# Mutational analysis of a minibinder against a DUF4377 protein

The target was a DUF4377 domain-containing protein from Alteromonadales.

Target sequence: MHTRIVLLLITSFLIISCDDDNNTSSLETKTLASYKRPCVGVSQQLCFITQDGDVDSYLYDSIEGFDFVWGHTYQLSLKVTKVIDPPADASSIKYSIENIISDIEDPFNTSYEYELVELLDWTFTKESGVYYFLGQPFECQTDVDCDGLVNLNNSGGLVNLTFEYIGNGQITLVQWN

Starting minibinder sequence: QKIKLRDITPEDMERLMEQFLERIRFAKRQGDDEAVEQIIERFRRILEEYARENGEDEEGIGELIELLMEEVEEILQ

The predicted pose of the binder on its target:
């Protein structure tokens, strides 16, 4: 009787499937921080920050079908497709959303700090009364000189920034210098 | 209100150098030699201005640029 129990356990391990190494696409799990960071790929942009244990990394690529909301930490299942013979300047990898595994919102007043940010051609803009930080809309806290910041855009200068989370995917600039 | 270069600490300047080195690595991976040259020149000017505003003479400025170029050459190998 005991000998058959051991054989059943051995046969259970043989059912585990192997990876398909000929696949041009695969599934990956990634954790995204609740914030983006300025980075320079082809141009200055906001990069996703992937978190793998204690290691943070920039992700320059977009994620097709995924709408990032600031202040939310995501765990995603992504379809990763290798692009054969990509055009010049195009990424050899394409990410698309398969599933949102978890979505955890930051507390109100969570702080996002950025040091030594270059003021390049679109770092800070104002369009139709709305302020943008590399395409991210932000509110301007009372007594913060956000128009002065926009006027310094494209100067090649450096600034430190502090944003705070104010809920619903929205951030406010609370200090810059 | 923007940061004055003379007020940047050596630690902050090192962080800024790391940001520029990463830009160079990205441009190198893309095979964009013109971007590599432009990024190097941009940071070289920042570092020179920083050094001058902190009272470095031409010898001290030259030493800082030499250290930068050693880091850049290691990336471009």
């Amino acid at each position: 009787m005991h000998t058959r129990i051991v054989l059943l356990l051995i046969t259970s391990f043989l059912i585990i499937s192997c990876d398909d190494d000929n696949n041009t696409s695969s599934l990956e799990t990634k954790t995204l921080a609740s914030y983006k960071r300025p980075c320079v790929g082809v141009s200055q942009q906001l990069c996703f920050i992937t978190q793998d244990g204690d290691v943070d990394s920039y992700l320059y690529d977009s994620i097709e079908g995924f709408d990032f909301v600031w202040g939310h930490t995501y765990q995603l299942s992504l379809k990763v497709t290798k692009v054969i013979d990509p055009p010049a300047d195009a990424s050899s990898i394409k990410y698309s959303i398969e599933n949102i595994i978890s979505d955890i919102e930051d507390p109100f007043n969570t702080s996002y700090e950025y040091e030594l940010v270059e003021l390049l051609d679109w770092t800070f803009t104002k369009e139709s009364g709305v302020y943008y930080f590399l395409g991210q809309p932000f509110e301007c806290q009372t007594d913060v000189d956000c128009d002065g910041l926009v006027n310094l855009n494209n100067s090649g200068g450096l600034v430190n920034l502090t944003f705070e989370y104010i809920g619903n995917g929205q951030i406010t600039l609370v200090q810059w210098n | 209100q923007k940061i004055k270069l003379r007020d940047i600490t050596p630690e902050d300047m090192e962080r800024l150098m790391e940001q520029f080195l990463e830009r160079i690595r990205f441009a190198k991976r893309q095979g964009d030699d013109e971007a590599v040259e432009q990024i190097i020149e941009r940071f070289r000017r920042i570092l020179e201005e920083y050094a001058r505003e902190n009272g470095e003479d031409e010898e001290g400025i030259g030493e800082l640029i030499e250290l930068l170029m050693e880091e850049v050459e290691e990336i471009l190998q």

All structures were modeled, and every binding outcome is a prediction rather than a measurement.

## Step 1. Lysine 2 to leucine

Lys2, in the binder's N-terminal loop, lay against target Gly157. The predicted result of mutating it to leucine was improved binding. Leu2 kept that contact and also reached target Leu152, suggesting that a nonpolar side chain suited this hydrophobic patch. The variant became the baseline.

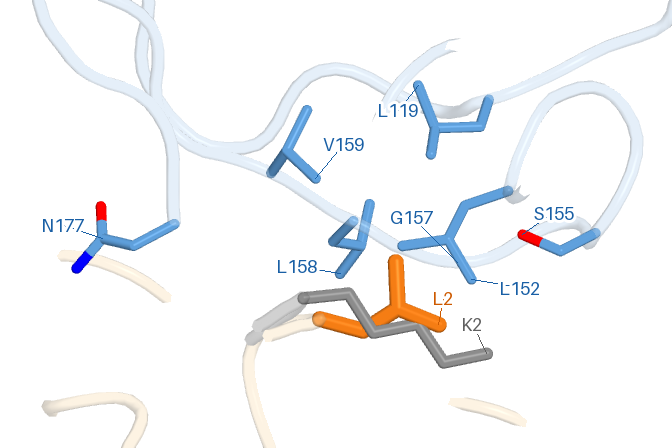
Lysine 2 to leucine near target Leu152 and Gly157, with the old side chain gray, the new one orange and target residues blue. In every panel, a dashed line is a polar contact in that particular model; a bond that most other predictions lack is treated as absent in the text.

## Step 2. Leucine 5 to phenylalanine and arginine 42 to valine

Binder Leu5, in the loop, grazed target Leu158. Arg42, in helix 2, formed a salt bridge with target Glu118 and a hydrogen bond to the Gly156 backbone. The pair greatly weakened predicted binding and was discarded. No reliable pose emerged. Valine can make neither polar interaction, although the bulkier Phe5 may also have contributed.

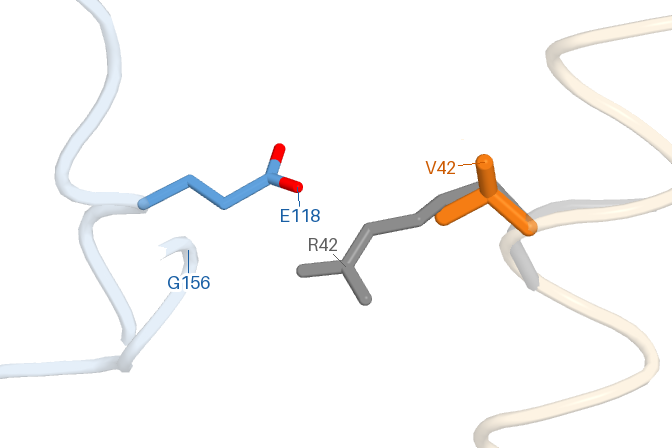
Arginine 42 to valine, overlaid on the earlier pose, with target Glu118 and Gly156.

## Step 3. Arginine 23 to tyrosine

Arg23, in binder helix 1, touched target Val40 and formed a salt bridge with Glu118. With tyrosine substituted, the predicted outcome was a decline, and the baseline stood. Tyr23 hydrogen-bonded to the target's Pro38 backbone and met Cys39, Val40 and Tyr58, but the pose shifted. Binder Leu16 left target Leu158, and binder Arg42 lost its backbone hydrogen bond. In this background, the new contacts apparently did not offset these losses and that of the Arg23 salt bridge.

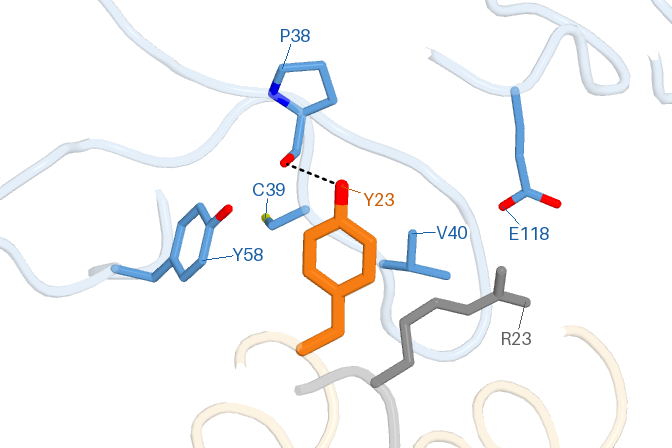
Arginine 23 to tyrosine, with target Pro38, Cys39, Val40, Tyr58 and Glu118.

## Step 4. Glutamine 1 to tyrosine and phenylalanine 20 to tyrosine

The binder's N-terminal Gln1 rested on target Trp176, and Phe20 in helix 1 on target Glu118. The prediction for the two tyrosines was far poorer binding, and neither was kept. The model found no dependable pose, leaving unclear whether the terminal ring or the added hydroxyl at position 20 was responsible.

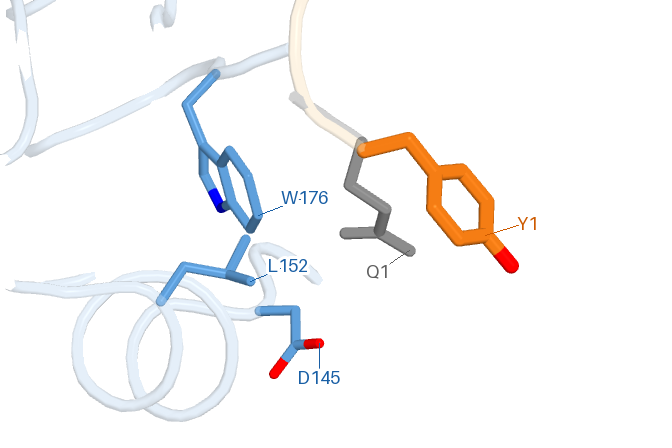
Glutamine 1 to tyrosine, with target Asp145, Leu152 and Trp176.

## Step 5. Leucine 5 to isoleucine and glutamine 19 to phenylalanine

Binder Leu5 brushed target Leu158, while Gln19 in helix 1 lightly touched target Glu115 and Leu116. These mutations sharply reduced predicted binding and were dropped. The binder could not be placed reliably, and the faint original contacts did not explain so large a loss.

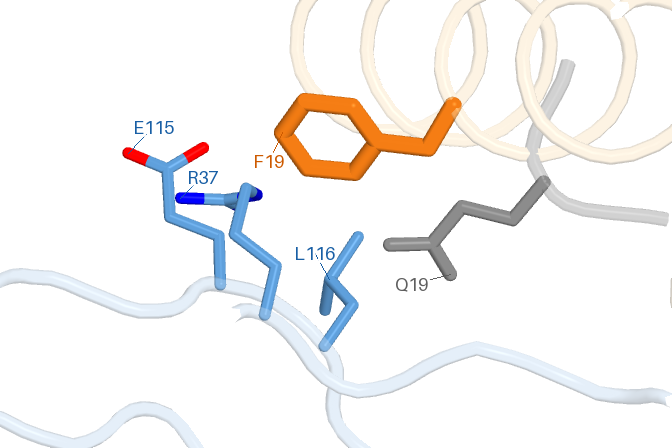
Glutamine 19 to phenylalanine, with target Arg37, Glu115 and Leu116.

## Step 6. Isoleucine 8 to valine and glutamine 19 to arginine

Binder Ile8, in the loop, made marginal contact with target Leu116 and Leu158, as Gln19 did with Glu115 and Leu116. The computed outcome of the double mutation was an improvement, and it became the baseline. Both new residues packed against target Leu116, and Arg19 hydrogen-bonded to the backbone of Glu115 and Leu116, although binder Leu16 loosened from target Leu158. Arginine's long, hydrogen-donating side chain plausibly suited this acidic strand, but its contribution was not separated from that of Val8.

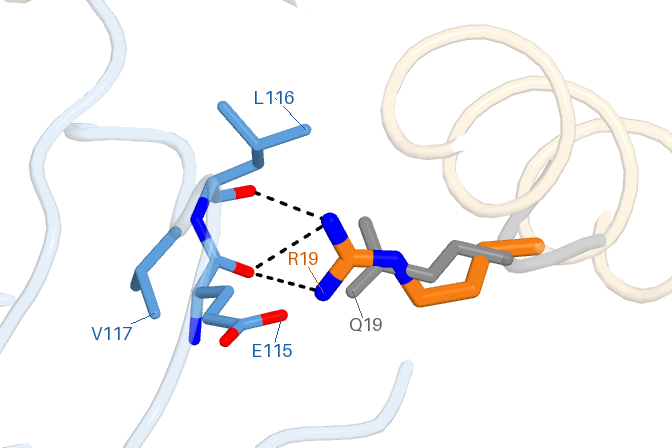
Glutamine 19 to arginine, with target Glu115, Leu116 and Val117.

## Step 7. Leucine 16 to aspartate

Leu16, in binder helix 1, now only skimmed target Leu116 and Leu158. With aspartate there, binding was predicted to deteriorate severely, so leucine stayed. No credible pose remained. Placing a carboxylate beside these leucines probably carried a desolvation cost, however light the original contact had been.

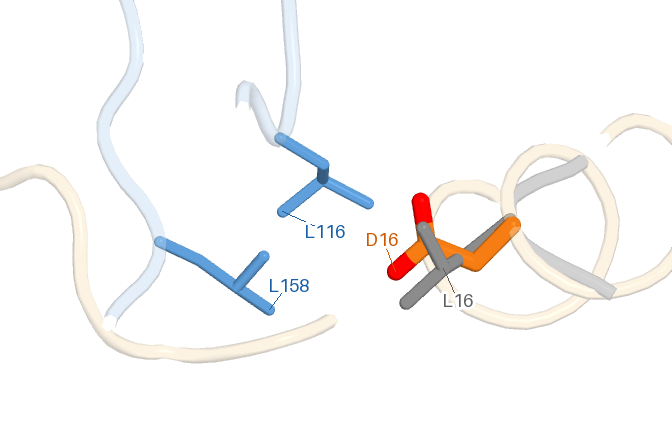
Leucine 16 to aspartate, overlaid on the earlier pose, with target Leu116 and Leu158.

## Step 8. Arginine 19 to glutamate and arginine 42 to histidine

Binder Arg19 bonded to the target backbone at Glu115 and Leu116, and Arg42 engaged target Glu118 and Gly156. Replacing both weakened predicted binding greatly, and the baseline was retained. No pose was trustworthy. Glutamate would face a like charge, and histidine is short and mostly neutral, so either could have been damaging.

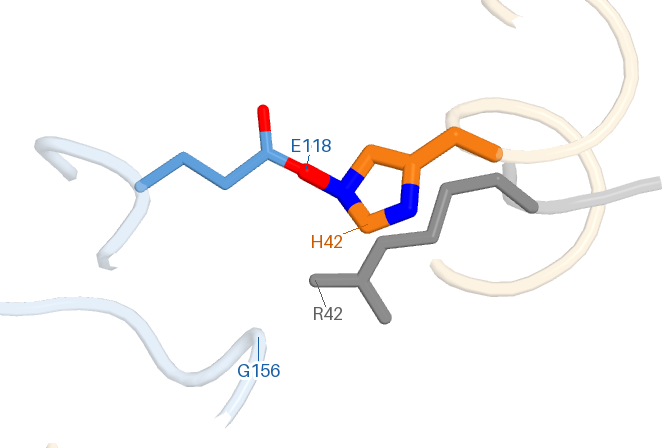
Arginine 42 to histidine, with target Glu118 and Gly156.

## Step 9. Arginine 52 to glutamate

Arg52, in binder helix 2, had no persistent target contact. After the charge reversal, the predicted outcome was essentially no change, and the mutation was not adopted. Glu52 also stayed clear of the target, which probably explained the indifference.

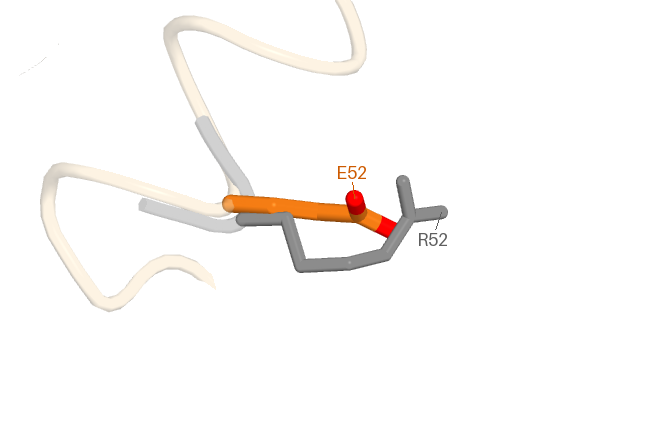
Arginine 52 to glutamate, with no target residue near enough to be drawn.

## Step 10. Phenylalanine 20 to asparagine

Binder Phe20 lay against target Glu118. For asparagine, the prediction was poorer binding, so phenylalanine remained. Asn20 scarcely reached Glu118, the salt bridge from binder Arg42 disappeared, and binder Ile3 and Val8 lost their packing on target Asn160 and Leu116, respectively. The ring may therefore have supported the surrounding interface.

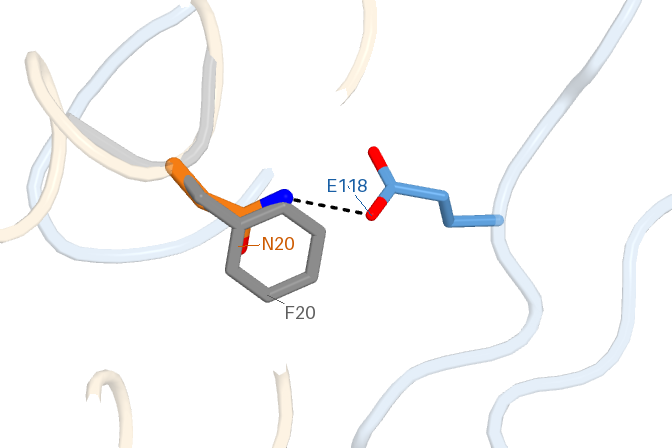
Phenylalanine 20 to asparagine near target Glu118, with the old binder overlaid on the new pose.

## Step 11. Glutamine 1 to serine and aspartate 12 to glutamine

Binder Gln1 grazed target Trp176 and Asn177, while Asp12 in helix 1 sat near the similarly charged target Glu115. The mutations improved predicted binding and were carried forward. Ser1 remained peripheral, Gln12 hydrogen-bonded to Glu115, and binder Ile3 gained contact with target Asn177. Relief of charge repulsion was a likely cause, though neither mutation was tested alone.

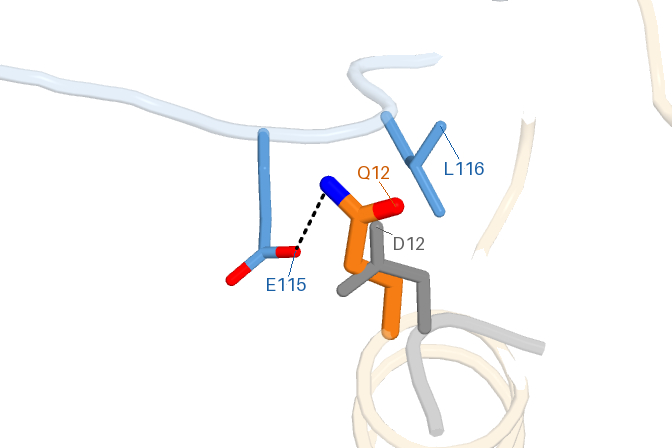
Aspartate 12 to glutamine, with target Glu115 and Leu116.

## Step 12. Phenylalanine 26 to leucine

Phe26, in binder helix 1, covered target Gly41, Val42 and Tyr60. With leucine, the computed outcome was little change, and the baseline was kept. Leu26 lost Val42 but retained the other contacts, suggesting that an aromatic ring was not required.

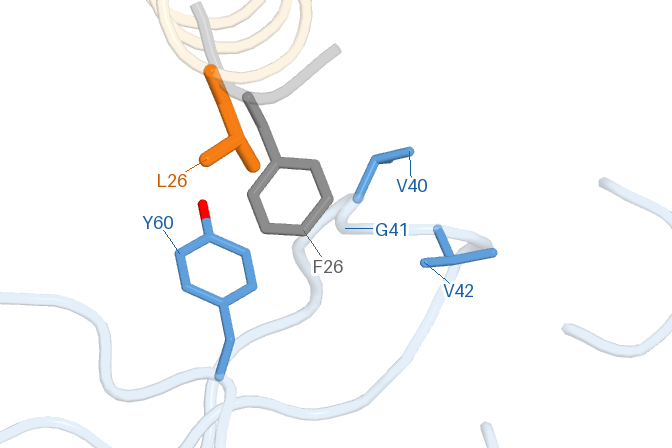
Phenylalanine 26 to leucine, with target Gly41, Val42 and Tyr60.

## Step 13. Arginine 19 to serine and arginine 42 to lysine

Binder Arg19 held the target's Glu115 and Leu116 backbone, and Arg42 linked target Glu118 and Gly156. The prediction for this pair was much poorer binding, and it was set aside. Ser19 made no stable contact, Lys42 kept the salt bridge without the backbone bond, and binder Phe26 left target Tyr60. Preserving the charge at position 42 was apparently insufficient when the backbone bonds of both arginines were lost.

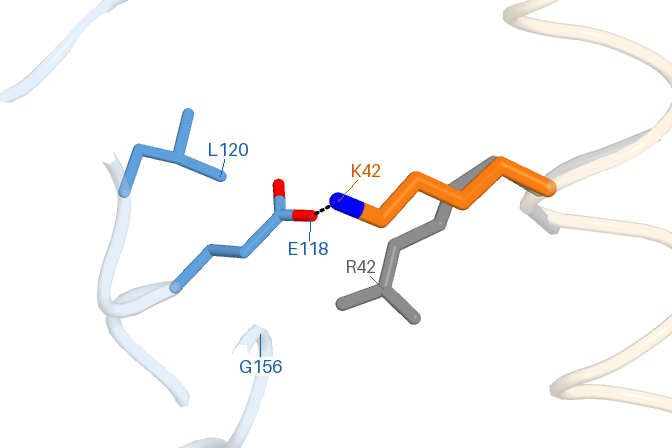
Arginine 42 to lysine, with target Glu118, Leu120 and Gly156.

## Step 14. Arginine 19 to histidine

Binder Arg19, with its hydrogen bonds to the target's Glu115 and Leu116 backbone, was next mutated alone. Histidine weakened predicted binding and was not retained. His19 merely brushed target Val40, presumably lacking the reach to make those bonds. This isolated a contribution from Arg19.

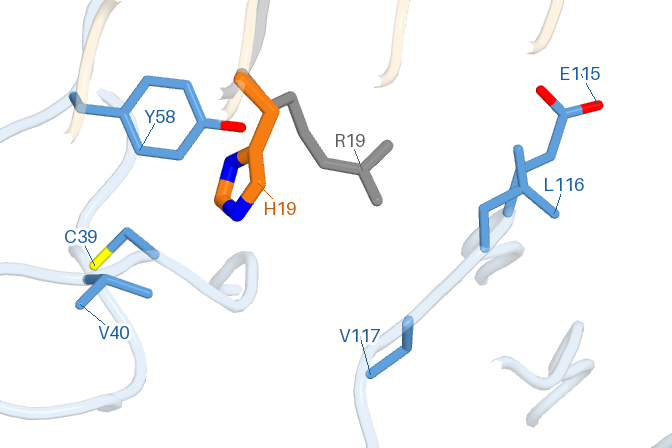
Arginine 19 to histidine, with target Val40, Glu115 and Leu116.

## Step 15. Arginine 19 to tyrosine and arginine 42 to proline

In the baseline, binder Arg19 bonded to target Glu115 and Leu116, and Arg42 to Glu118 and Gly156. The predicted outcome of these mutations was a steep decline, and both arginines stayed. The pose shifted, Tyr19 only skirted target Pro38, Cys39, Val40 and Tyr58, and Pro42 made no lasting contact. Besides the loss of both polar anchors, proline may have distorted helix 2.

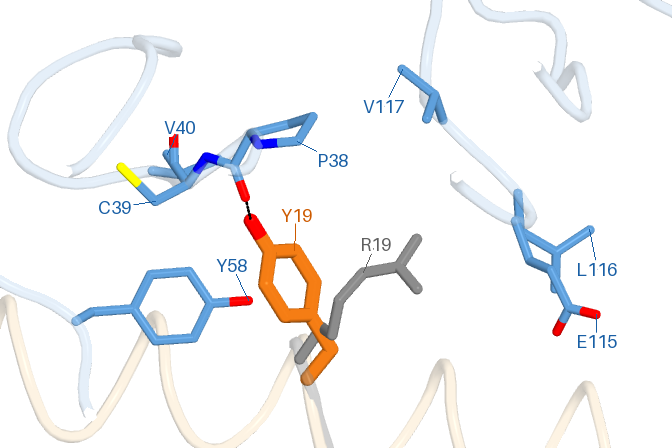
Arginine 19 to tyrosine, with target Pro38, Cys39, Val40, Tyr58, Glu115 and Leu116.

## Step 16. Isoleucine 3 to valine and arginine 23 to tyrosine

Binder Ile3, in the loop, made a backbone-to-backbone hydrogen bond with target Leu158 and packed against Leu116, Leu158, Val159, Asn160 and Asn177. Arg23 contacted target Val40 and Glu118. Binding was predicted to improve with this pair, which became the baseline.

Val3 kept the backbone bond and hydrophobic contacts but released both asparagines, and Tyr23 lay against target Cys39 and Val40. Binder Glu22, Ile39 and Arg42 gained packing on target Tyr58, Val40 and Leu120, respectively, although Arg42 lost its Gly156 bond. Since Tyr23 alone had been unfavorable in step 3, its effect probably depended on Val3 or on the mutations accepted in between.

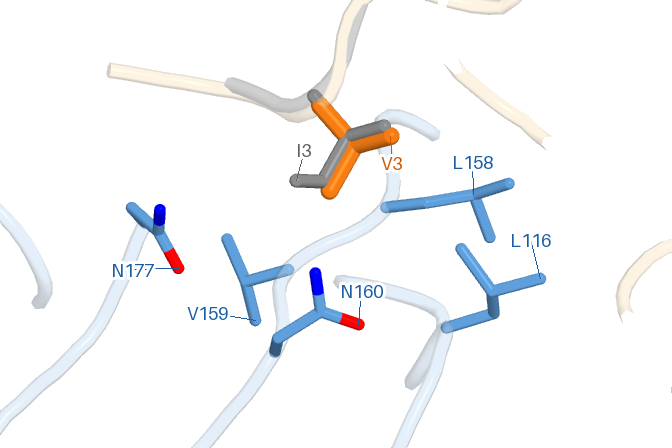
Isoleucine 3 to valine, with target Leu116, Leu158, Val159, Asn160 and Asn177.

## The resulting design and the target's preferences

The step 16 variant was the best overall, with a confidently modeled interface and far better predicted binding than the starting design. It carried Ser1, Leu2, Val3, Val8, Gln12, Arg19 and Tyr23.

Final sequence: SLVKLRDVTPEQMERLMERFLEYIRFAKRQGDDEAVEQIIERFRRILEEYARENGEDEEGIGELIELLMEEVEEILQ

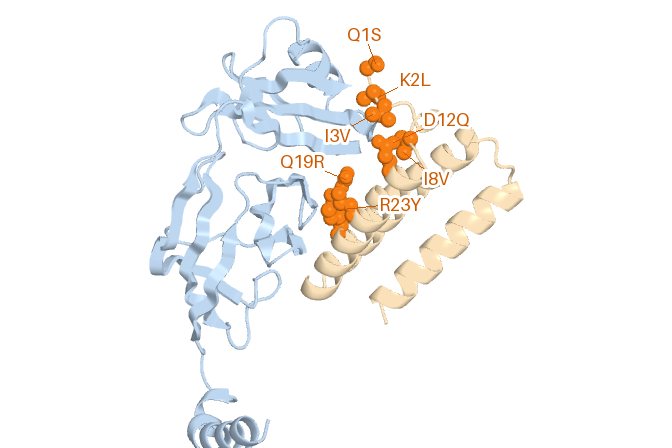
The final complex, with the target pale blue, the binder pale orange and side chains that differ from the start as orange spheres.

The predictions favored nonpolar side chains against the target's Leu116, Leu152 and Gly157 to Val159. Binder Leu2, Val3, Val8, Leu16 and Ile46 supplied these, with Val3 also bonding to the Leu158 backbone. Along the acidic strand from target Glu115 to Glu118, they favored arginines: binder Arg19 for backbone hydrogen bonds, and Arg15 and Arg42 for salt bridges to Glu115 and Glu118, respectively. Phenylalanine was preferred at binder position 20, against Glu118. Around target Cys39 to Gly41 and Tyr60, either phenylalanine or leucine served at position 26, while tyrosine at 23 was favored only in the later background.

The predictions argued against aspartate at binder position 16, a small polar residue at 20 and replacement of Arg19. Less certainly, because the evidence came from paired mutations, they also disfavored an acid at position 12 and any replacement of Arg42.